The target is a hemerythrin-like domain-containing protein from Rhizobium giardinii: MHERKLTLCSTLEDIADSLPERVERLTCLTVASALLPLLHHAHHLEETIIFPAYDALPDATKAAGTTQRLRIEHVEDECFADELTEILFKIGREGEVANAEMFGFMLRGFFEGTRRHIAFESEHIAPIVRAAFAKAPHEI

The starting binder is a nanobody, numbered sequentially rather than by an antibody scheme: QVQLQESGGGLVQAGGSLRLSCAVSGITVSTAIMYWYRQAPGKQRELVAIILRSGRRQYADSAKGRFTISRDNTKNTVYLQMDNLKPEDTAVYYCNAFSSSTEYWGQGTQVTVSS

The two are predicted to dock like this:
Amino acid sequence: MHERKLTLCSTLEDIADSLPERVERLTCLTVASALLPLLHHAHHLEETIIFPAYDALPDATKAAGTTQRLRIEHVEDECFADELTEILFKIGREGEVANAEMFGFMLRGFFEGTRRHIAFESEHIAPIVRAAFAKAPHEI
Amino acid sequence: QVQLQESGGGLVQAGGSLRLSCAVSGITVSTAIMYWYRQAPGKQRELVAIILRSGRRQYADSAKGRFTISRDNTKNTVYLQMDNLKPEDTAVYYCNAFSSSTEYWGQGTQVTVSS
């Protein structure tokens, strides 16, 4: 899931760099269709499997409140993605970029925030959960 | 019709604080993307802060840690709290809204930071 999200971030960055005159309408439609489903699926997997496994670990091996913060970020990112999707669909269907400066600012805020979120999970969540699964491989 | 009216600008010493207000009529601030631009003399306009419909906030690097965008839905007003002001923050500050694929502009308020 992280690789798919990072690929999507790269595509969003390309869109941001293409504004306003070089924007690819088909790319905007493709990303607009894929963004929320990918986030919902990835966040659901993390919140139902990964975060509970992290929360079940001994207190000495984890930081308090970490998964609660990550769940809040998931909600915020989904709301943000919904706002981006509306603008992406309009560009893809109509070809017009009503405010390229604002939209570029939004795109960069989203993909930079998503990259930081993934980096945090890869550095501080995934290794600990993987180690726990390795100790009990028949019980996942 | 939609109107955005900025206030709260003025002259302040470096290190001081100001709170800009943007009173909005004709649209509801919670249903719009609200943001602040600034333009210093002889420079290009730059986007400083944005608050999304969800309430999520984003800041330009020059504003992070010093500026806070917020909104009060009951007063239909958006704010920019500016702390630890520097002479480089001297500019006209514009409130802006994006709603229903239309952007709306305020008239601007002058902020001057003396050293």
């Amino acid at each position: 899931m992280h690789e798919r999200k990072l690929t999507l971030c790269s595509t969003l960055e390309d869109i941001a760099d293409s504004l306003p005159e070089r924007v690819e309408r088909l790319t905007c439609l493709t990303v607009a269709s894929a963004l929320l489903p990918l986030l919902h699926h990835a966040h659901h997997l993390e919140e139902t499997i990964i975060f509970p496994a992290y929360d079940a670990l001994p207190d000495a091996t984890k930081a308090a409140g970490t998964t609660q913060r990550l769940r809040i970020e998931h909600v915020e990112d989904e709301c943000f993605a919904d706002e981006l999707t509306e603008i992406l669909f309009k560009i893809g269907r109509e070809g017009e970029v009503a405010n390229a400066e604002m939209f570029g600012f939004m795109l960069r805020g989203f993909f930079e925030g998503t990259r930081r979120h993934i980096a945090f999970e890869s550095e501080h969540i995934a290794p600990i959960v993987r180690a726990a699964f390795a100790k009990a491989p028949h019980e996942i | 019709q939609v109107q955005l009216q900025e206030s709260g600008g003025g002259l302040v010493q470096a290190g001081g604080s100001l709170r800009l207000s943007c009173a909005v009529s004709g649209i509801t601030v919670s249903t719009a993307i609200m943001y602040w631009y600034r333009q210093a003399p002889g420079k290009q306009r730059e986007l400083v802060a944005i608050i999304l419909r969800s309430g999520r906030r984003q800041y330009a690097d020059s504003a992070k840690g010093r500026f806070t965008i917020s909104r009060d839905n009951t007063k239909n007003t958006v704010y920019l709290q500016m702390d630890n002001l520097k002479p480089e923050d001297t500019a006209v500050y514009y409130c802006n809204a994006f709603s229903s694929s239309t952007e709306y502009w305020g008239q601007g308020t002058q902020v001057t930071v003396s050293s």

The site is mostly helical. The target's Phe80, Ile87, Met102, Phe105 and Met106 offer nonpolar surface, with Asp77, Glu83, Glu86, Lys90 and Glu101 nearby and Asn99 in a loop. All structures and outcomes here are computed predictions, not measurements. Each mutant is compared with the parent, the best design so far.

## Mutant 1

Q: What does lysine in place of the binder's Leu52 do to predicted binding?

A: It impairs it severely. Leu52, in CDR2, rests against the target's Phe80, Glu83 and Met106, whereas the mutant cannot be placed reliably. A charge probably suits this partly oily spot poorly, even with a glutamate close by.

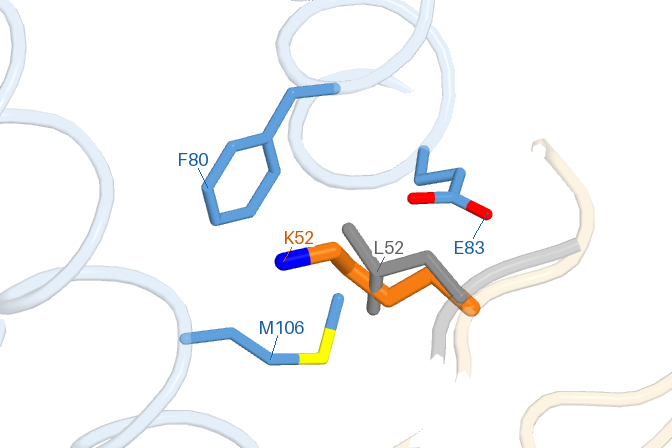
Lysine (orange) in place of Leu52 (gray), with the target's Phe80, Glu83 and Met106 (blue). These views use one predicted model apiece and draw its polar contacts as dashes; the discussion ignores those that don't recur across predictions.

## Mutant 2

Q: Is glycine in place of the binder's Ile50 an upgrade?

A: No, it is a large predicted downgrade. Ile50, in CDR2, touches the target's Met102, Phe105 and Met106. With glycine, no dependable pose emerges, plausibly because losing the side chain leaves a hollow over that nonpolar patch.

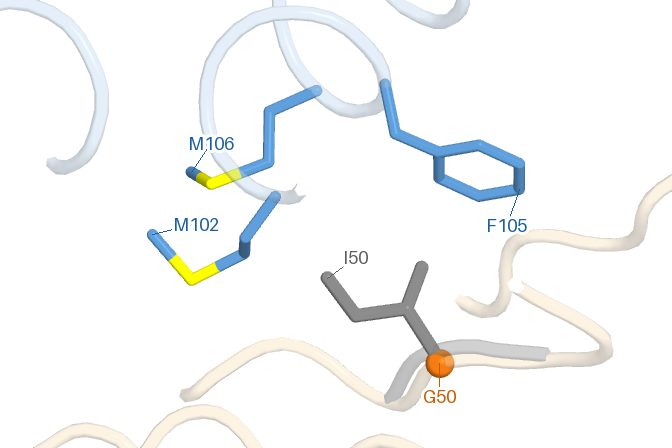
Glycine in place of Ile50, laid onto the parent's pose, with the target's Met102, Phe105 and Met106.

## Mutant 3

Q: Does phenylalanine in place of the binder's Ser101 weaken binding?

A: No, it is predicted to strengthen it. This CDR3 serine meets only the target's Lys90, while the ring also reaches Glu86 and Ile87. It likely covers both the isoleucine and the carbon stems of the charged residues. This mutant becomes the parent.

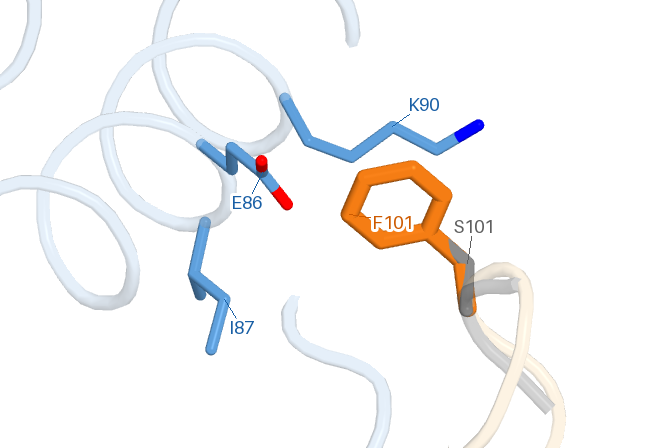
Phenylalanine in place of Ser101, with the target's Glu86, Ile87 and Lys90.

## Mutant 4

Q: Do alanine in place of the binder's Ser54 and leucine in place of its Gln58 raise binding?

A: They do, by a large predicted margin. In CDR2, Ala54 gives up serine's side-chain hydrogen bond to the target's Glu83, keeps the backbone one and touches Cys79. Leu58 loses glutamine's hydrogen bond to the backbone of the target's Phe105 but still lies against Phe80 and Phe105. The binder's Ala60 also gains contact with Phe105. This comparison cannot divide the credit, and both mutations carry forward.

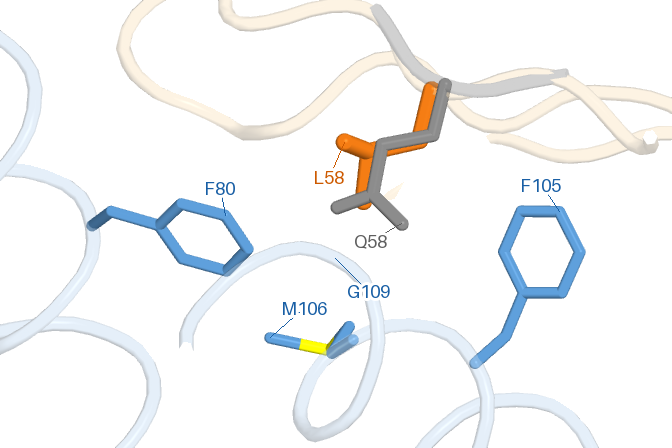
Leucine in place of Gln58, with the target's Phe80, Phe105, Met106 and Gly109.

## Mutant 5

Q: How does tyrosine in place of the binder's Leu52 affect binding?

A: Predicted binding falls sharply. Leucine's fit against the target's Phe80, Glu83 and Met106 gives way to an uncertain pose. Tyrosine is uncharged, so this position seems sensitive to shape as well, and the ring may be too bulky.

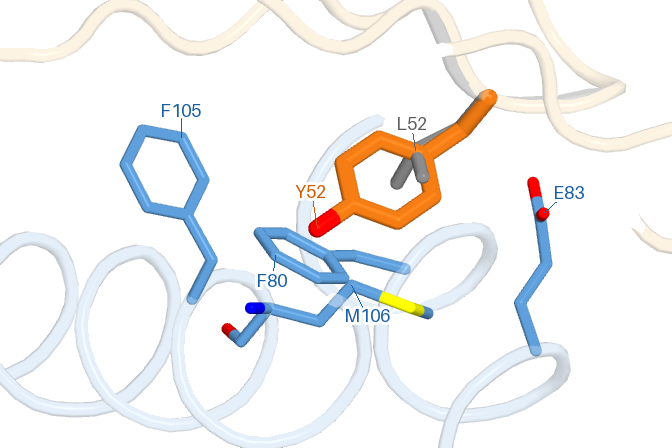
Tyrosine in place of Leu52, laid onto the parent's pose, with the target's Phe80, Glu83, Phe105 and Met106.

## Mutant 6

Q: Does asparagine in place of the binder's Leu58 improve on the parent?

A: No, it is a predicted step down. Leucine nestles against the target's Phe80 and Phe105, but asparagine only grazes them and Gly109. The binder's Ala60 also loses Phe105. A short polar amide seems a poor partner for these rings.

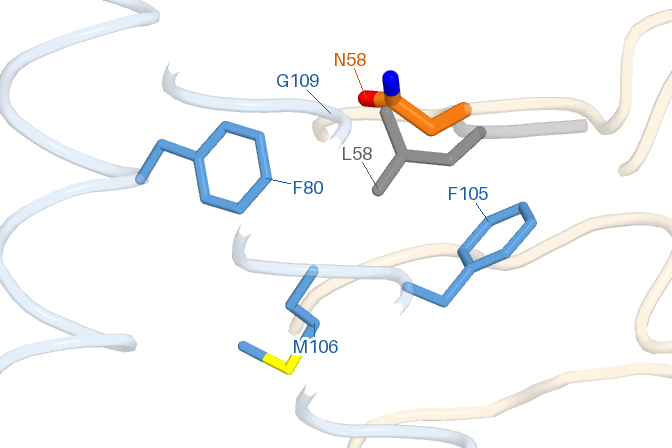
Asparagine in place of Leu58, with the target's Phe80, Phe105, Met106 and Gly109.

## Mutant 7

Q: Does leucine in place of the binder's Phe101 weaken binding?

A: Yes, the prediction says it does. Leucine keeps the target's Lys90 but loses Glu86 and Ile87, and the binder's Leu58 slips off Phe105. Being nonpolar is apparently not enough at position 101, where the ring's breadth may matter.

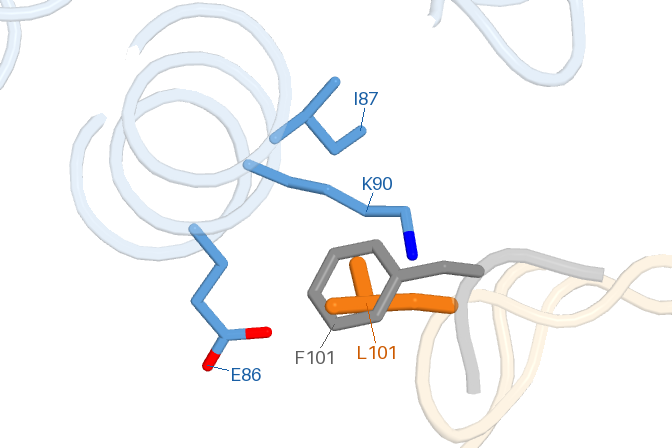
Leucine in place of Phe101, with the target's Glu86, Ile87 and Lys90.

## Mutant 8

Q: Do glycine in place of the binder's Ile50 and valine in place of its Phe101 raise binding?

A: They don't; predicted binding is far lower. Gly50 merely brushes the target's Phe105, which isoleucine presses against. Val101 gives up the ring's hold on Glu86, Ile87 and Lys90 and finds no stable partner. Both mutations remove packing surface, though their shares of the loss are unclear.

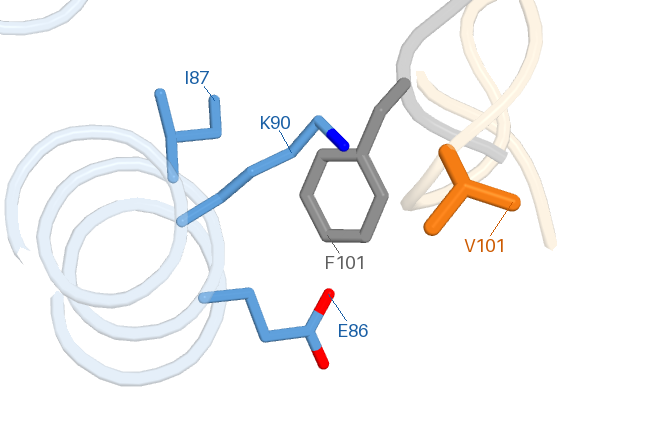
Valine in place of Phe101, with the target's Glu86, Ile87 and Lys90.

## Mutant 9

Q: What do tyrosine in place of the binder's Leu52 and asparagine in place of its Glu103 do to binding?

A: They greatly impair it in the prediction. The parent's Leu52 sits against the target's Phe80, Glu83 and Met106, and its CDR3 Glu103 skims Asn99. The mutant has no trustworthy pose. Tyr52 alone has the same effect in this parent, so little can be learned about Asn103.

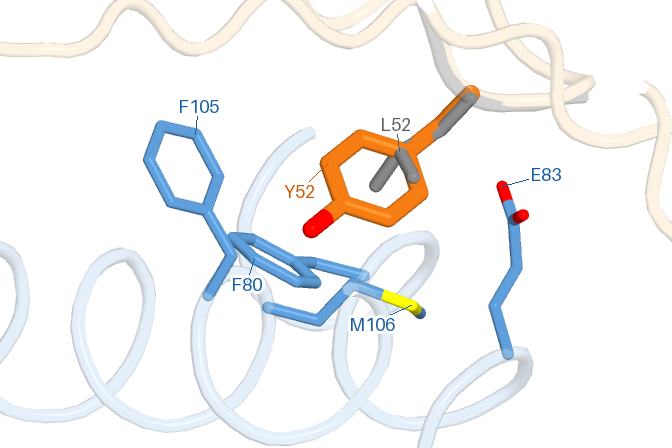
Tyrosine in place of Leu52, laid onto the parent's pose, with the target's Phe80, Glu83, Phe105 and Met106.

## Mutant 10

Q: Is glutamine in place of the binder's Leu58 an upgrade?

A: No, it is a predicted sideways move, and Leu58 stays. Glutamine loses the target's Phe80 but still touches Phe105 and regains the hydrogen bond to its backbone, which the shorter asparagine may be unable to reach. Since undoing Leu58 changes so little, Ala54 probably supplies most of the gain in mutant 4.

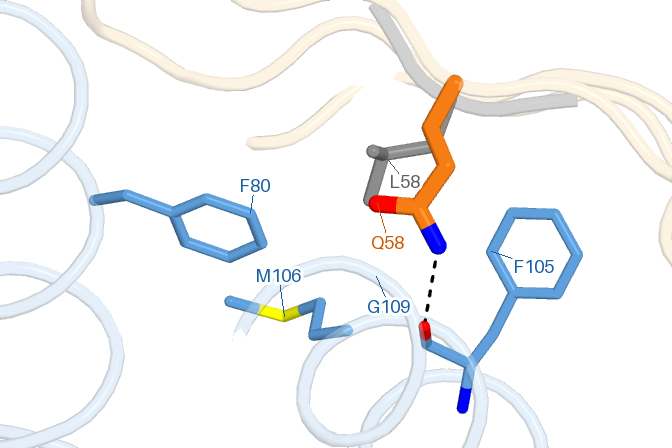
Glutamine in place of Leu58, with the target's Phe80, Phe105, Met106 and Gly109.

## Mutant 11

Q: Does histidine in place of the binder's Arg53 weaken binding?

A: Yes, the predicted loss is large. Arg53, in CDR2, forms salt bridges with the target's Glu83 and Glu86, plus a backbone hydrogen bond to Glu83. The mutant cannot be positioned with confidence. Histidine, shorter and mostly neutral, is unlikely to replace those charge pairs.

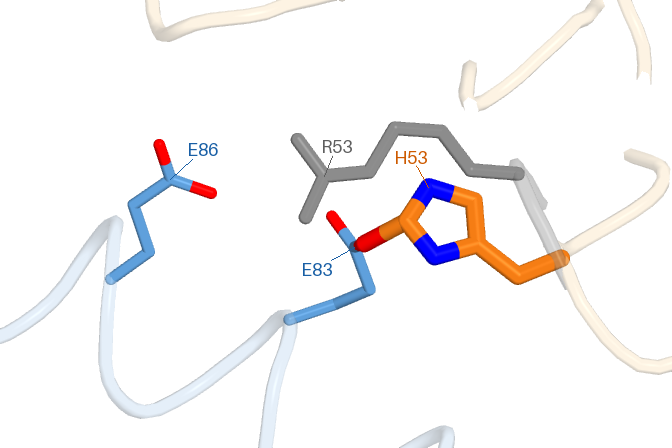
Histidine in place of Arg53, with the target's Glu83 and Glu86.

## Mutant 12

Q: Do tyrosine in place of the binder's Ile33 and aspartate in place of its Tyr59 raise binding?

A: They don't; they lower it in the prediction. In CDR1, Tyr33 keeps isoleucine's contacts with the target's Met102 and Met106, adds Ile87 and hydrogen-bonds to Glu83, while the binder's Phe98 loses Ile87. Position 59, in CDR2, hardly meets the target's Phe105 with either side chain. The contacts do not clearly explain the decline, and neither mutation can be singled out.

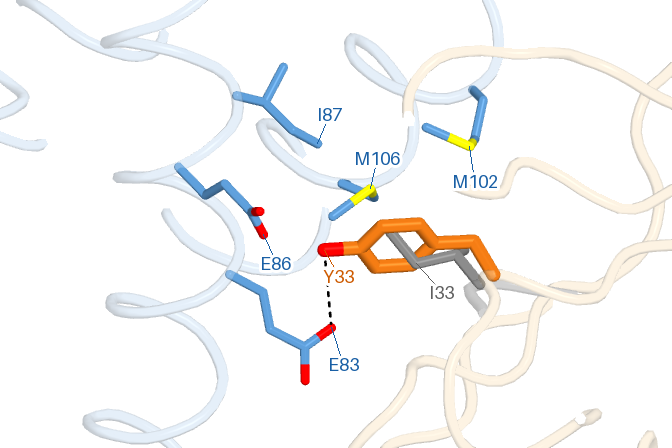
Tyrosine in place of Ile33, with the target's Glu83, Glu86, Ile87, Met102 and Met106.

## Mutant 13

Q: What does aspartate in place of the binder's Tyr35 do to binding?

A: It is predicted to enhance it. Both side chains at this CDR1 position touch the target's Met102. Elsewhere, the binder's Ile50 gains Met102 and its Leu58 gains Met106, while its Tyr37 loses Glu101 and its Leu47 loses Met102. A smaller residue may let the surfaces settle differently, but the contacts offer no clear reason. This mutant becomes the parent.

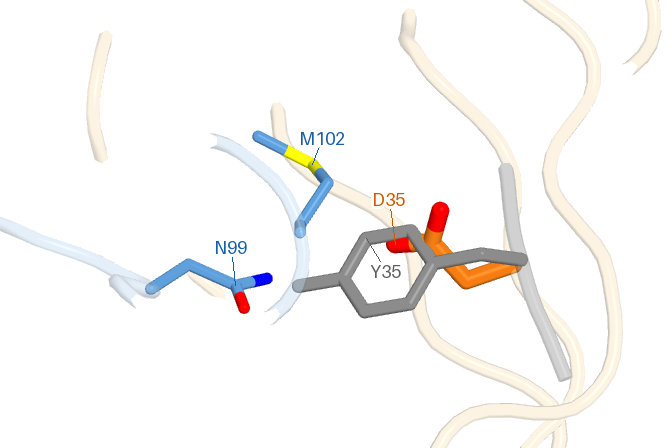
Aspartate in place of Tyr35, with the target's Asn99 and Met102.

## Mutant 14

Q: Is alanine in place of the binder's Leu52 an improvement?

A: No, it is a steep predicted downgrade. Without leucine against the target's Phe80, Glu83 and Met106, the pose is unresolved. Alanine is presumably too small. Together with lysine and tyrosine, it suggests a need for a medium-sized nonpolar side chain.

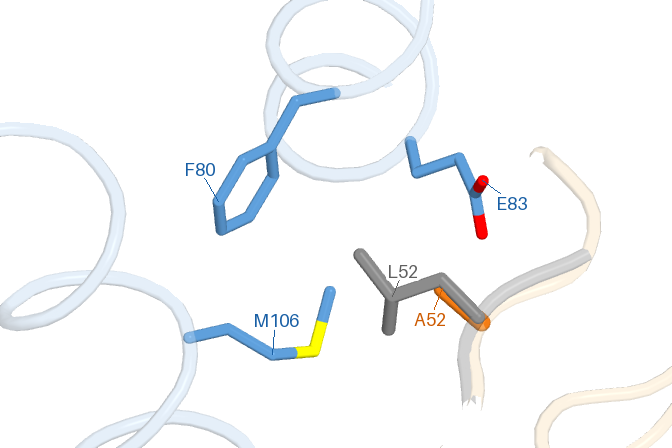
Alanine in place of Leu52, laid onto the parent's pose, with the target's Phe80, Glu83 and Met106.

## Mutant 15

Q: With Asp35 present, does asparagine in place of the binder's Leu58 weaken binding?

A: Yes, it is predicted to. Leucine now leans on the target's Phe80 and Met106, whereas asparagine makes only faint contact with Phe105 and Gly109. It again seems to supply neither leucine's packing nor glutamine's hydrogen bond.

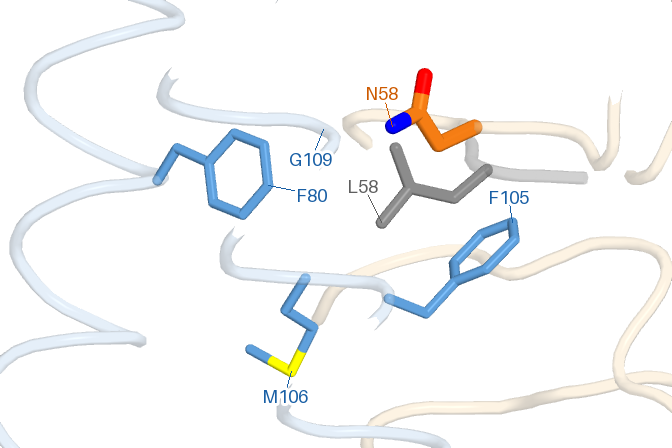
Asparagine in place of Leu58, with the target's Phe80, Phe105, Met106 and Gly109.

## What the target wants

The best design overall is mutant 13, which carries Asp35, Ala54, Leu58 and Phe101. It has a confidently modelled interface and is predicted to bind far better than the start.

Its sequence is: QVQLQESGGGLVQAGGSLRLSCAVSGITVSTAIMDWYRQAPGKQRELVAIILRAGRRLYADSAKGRFTISRDNTKNTVYLQMDNLKPEDTAVYYCNAFSSFTEYWGQGTQVTVSS

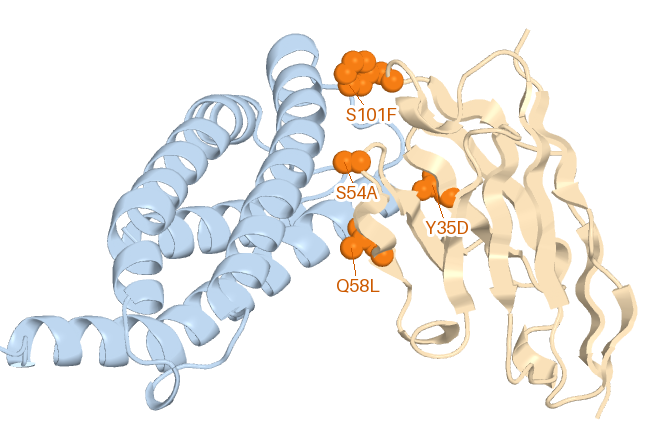
The final complex, with the target pale blue, the binder pale orange and the side chains that differ from the start as orange spheres.

The predictions favor an interface built around CDR2. The binder's Ile50 and Leu52 provide branched nonpolar cover for the target's Phe80, Met102, Phe105 and Met106, and its Arg53 provides a long positive side chain for Glu83 and Glu86. The binder's Arg56 also pairs with the target's Asp77, and its Phe98 touches Ile87 and Met102, though neither is tested by mutation.

Around that core, the predictions favor a broad ring at binder position 101, leucine or glutamine at 58, probably alanine at 54 and, for unclear reasons, aspartate over tyrosine at 35. They argue against glycine at 50, lysine, tyrosine or alanine at 52, histidine at 53, asparagine at 58, leucine in place of the ring at 101, and Tyr33 combined with Asp59.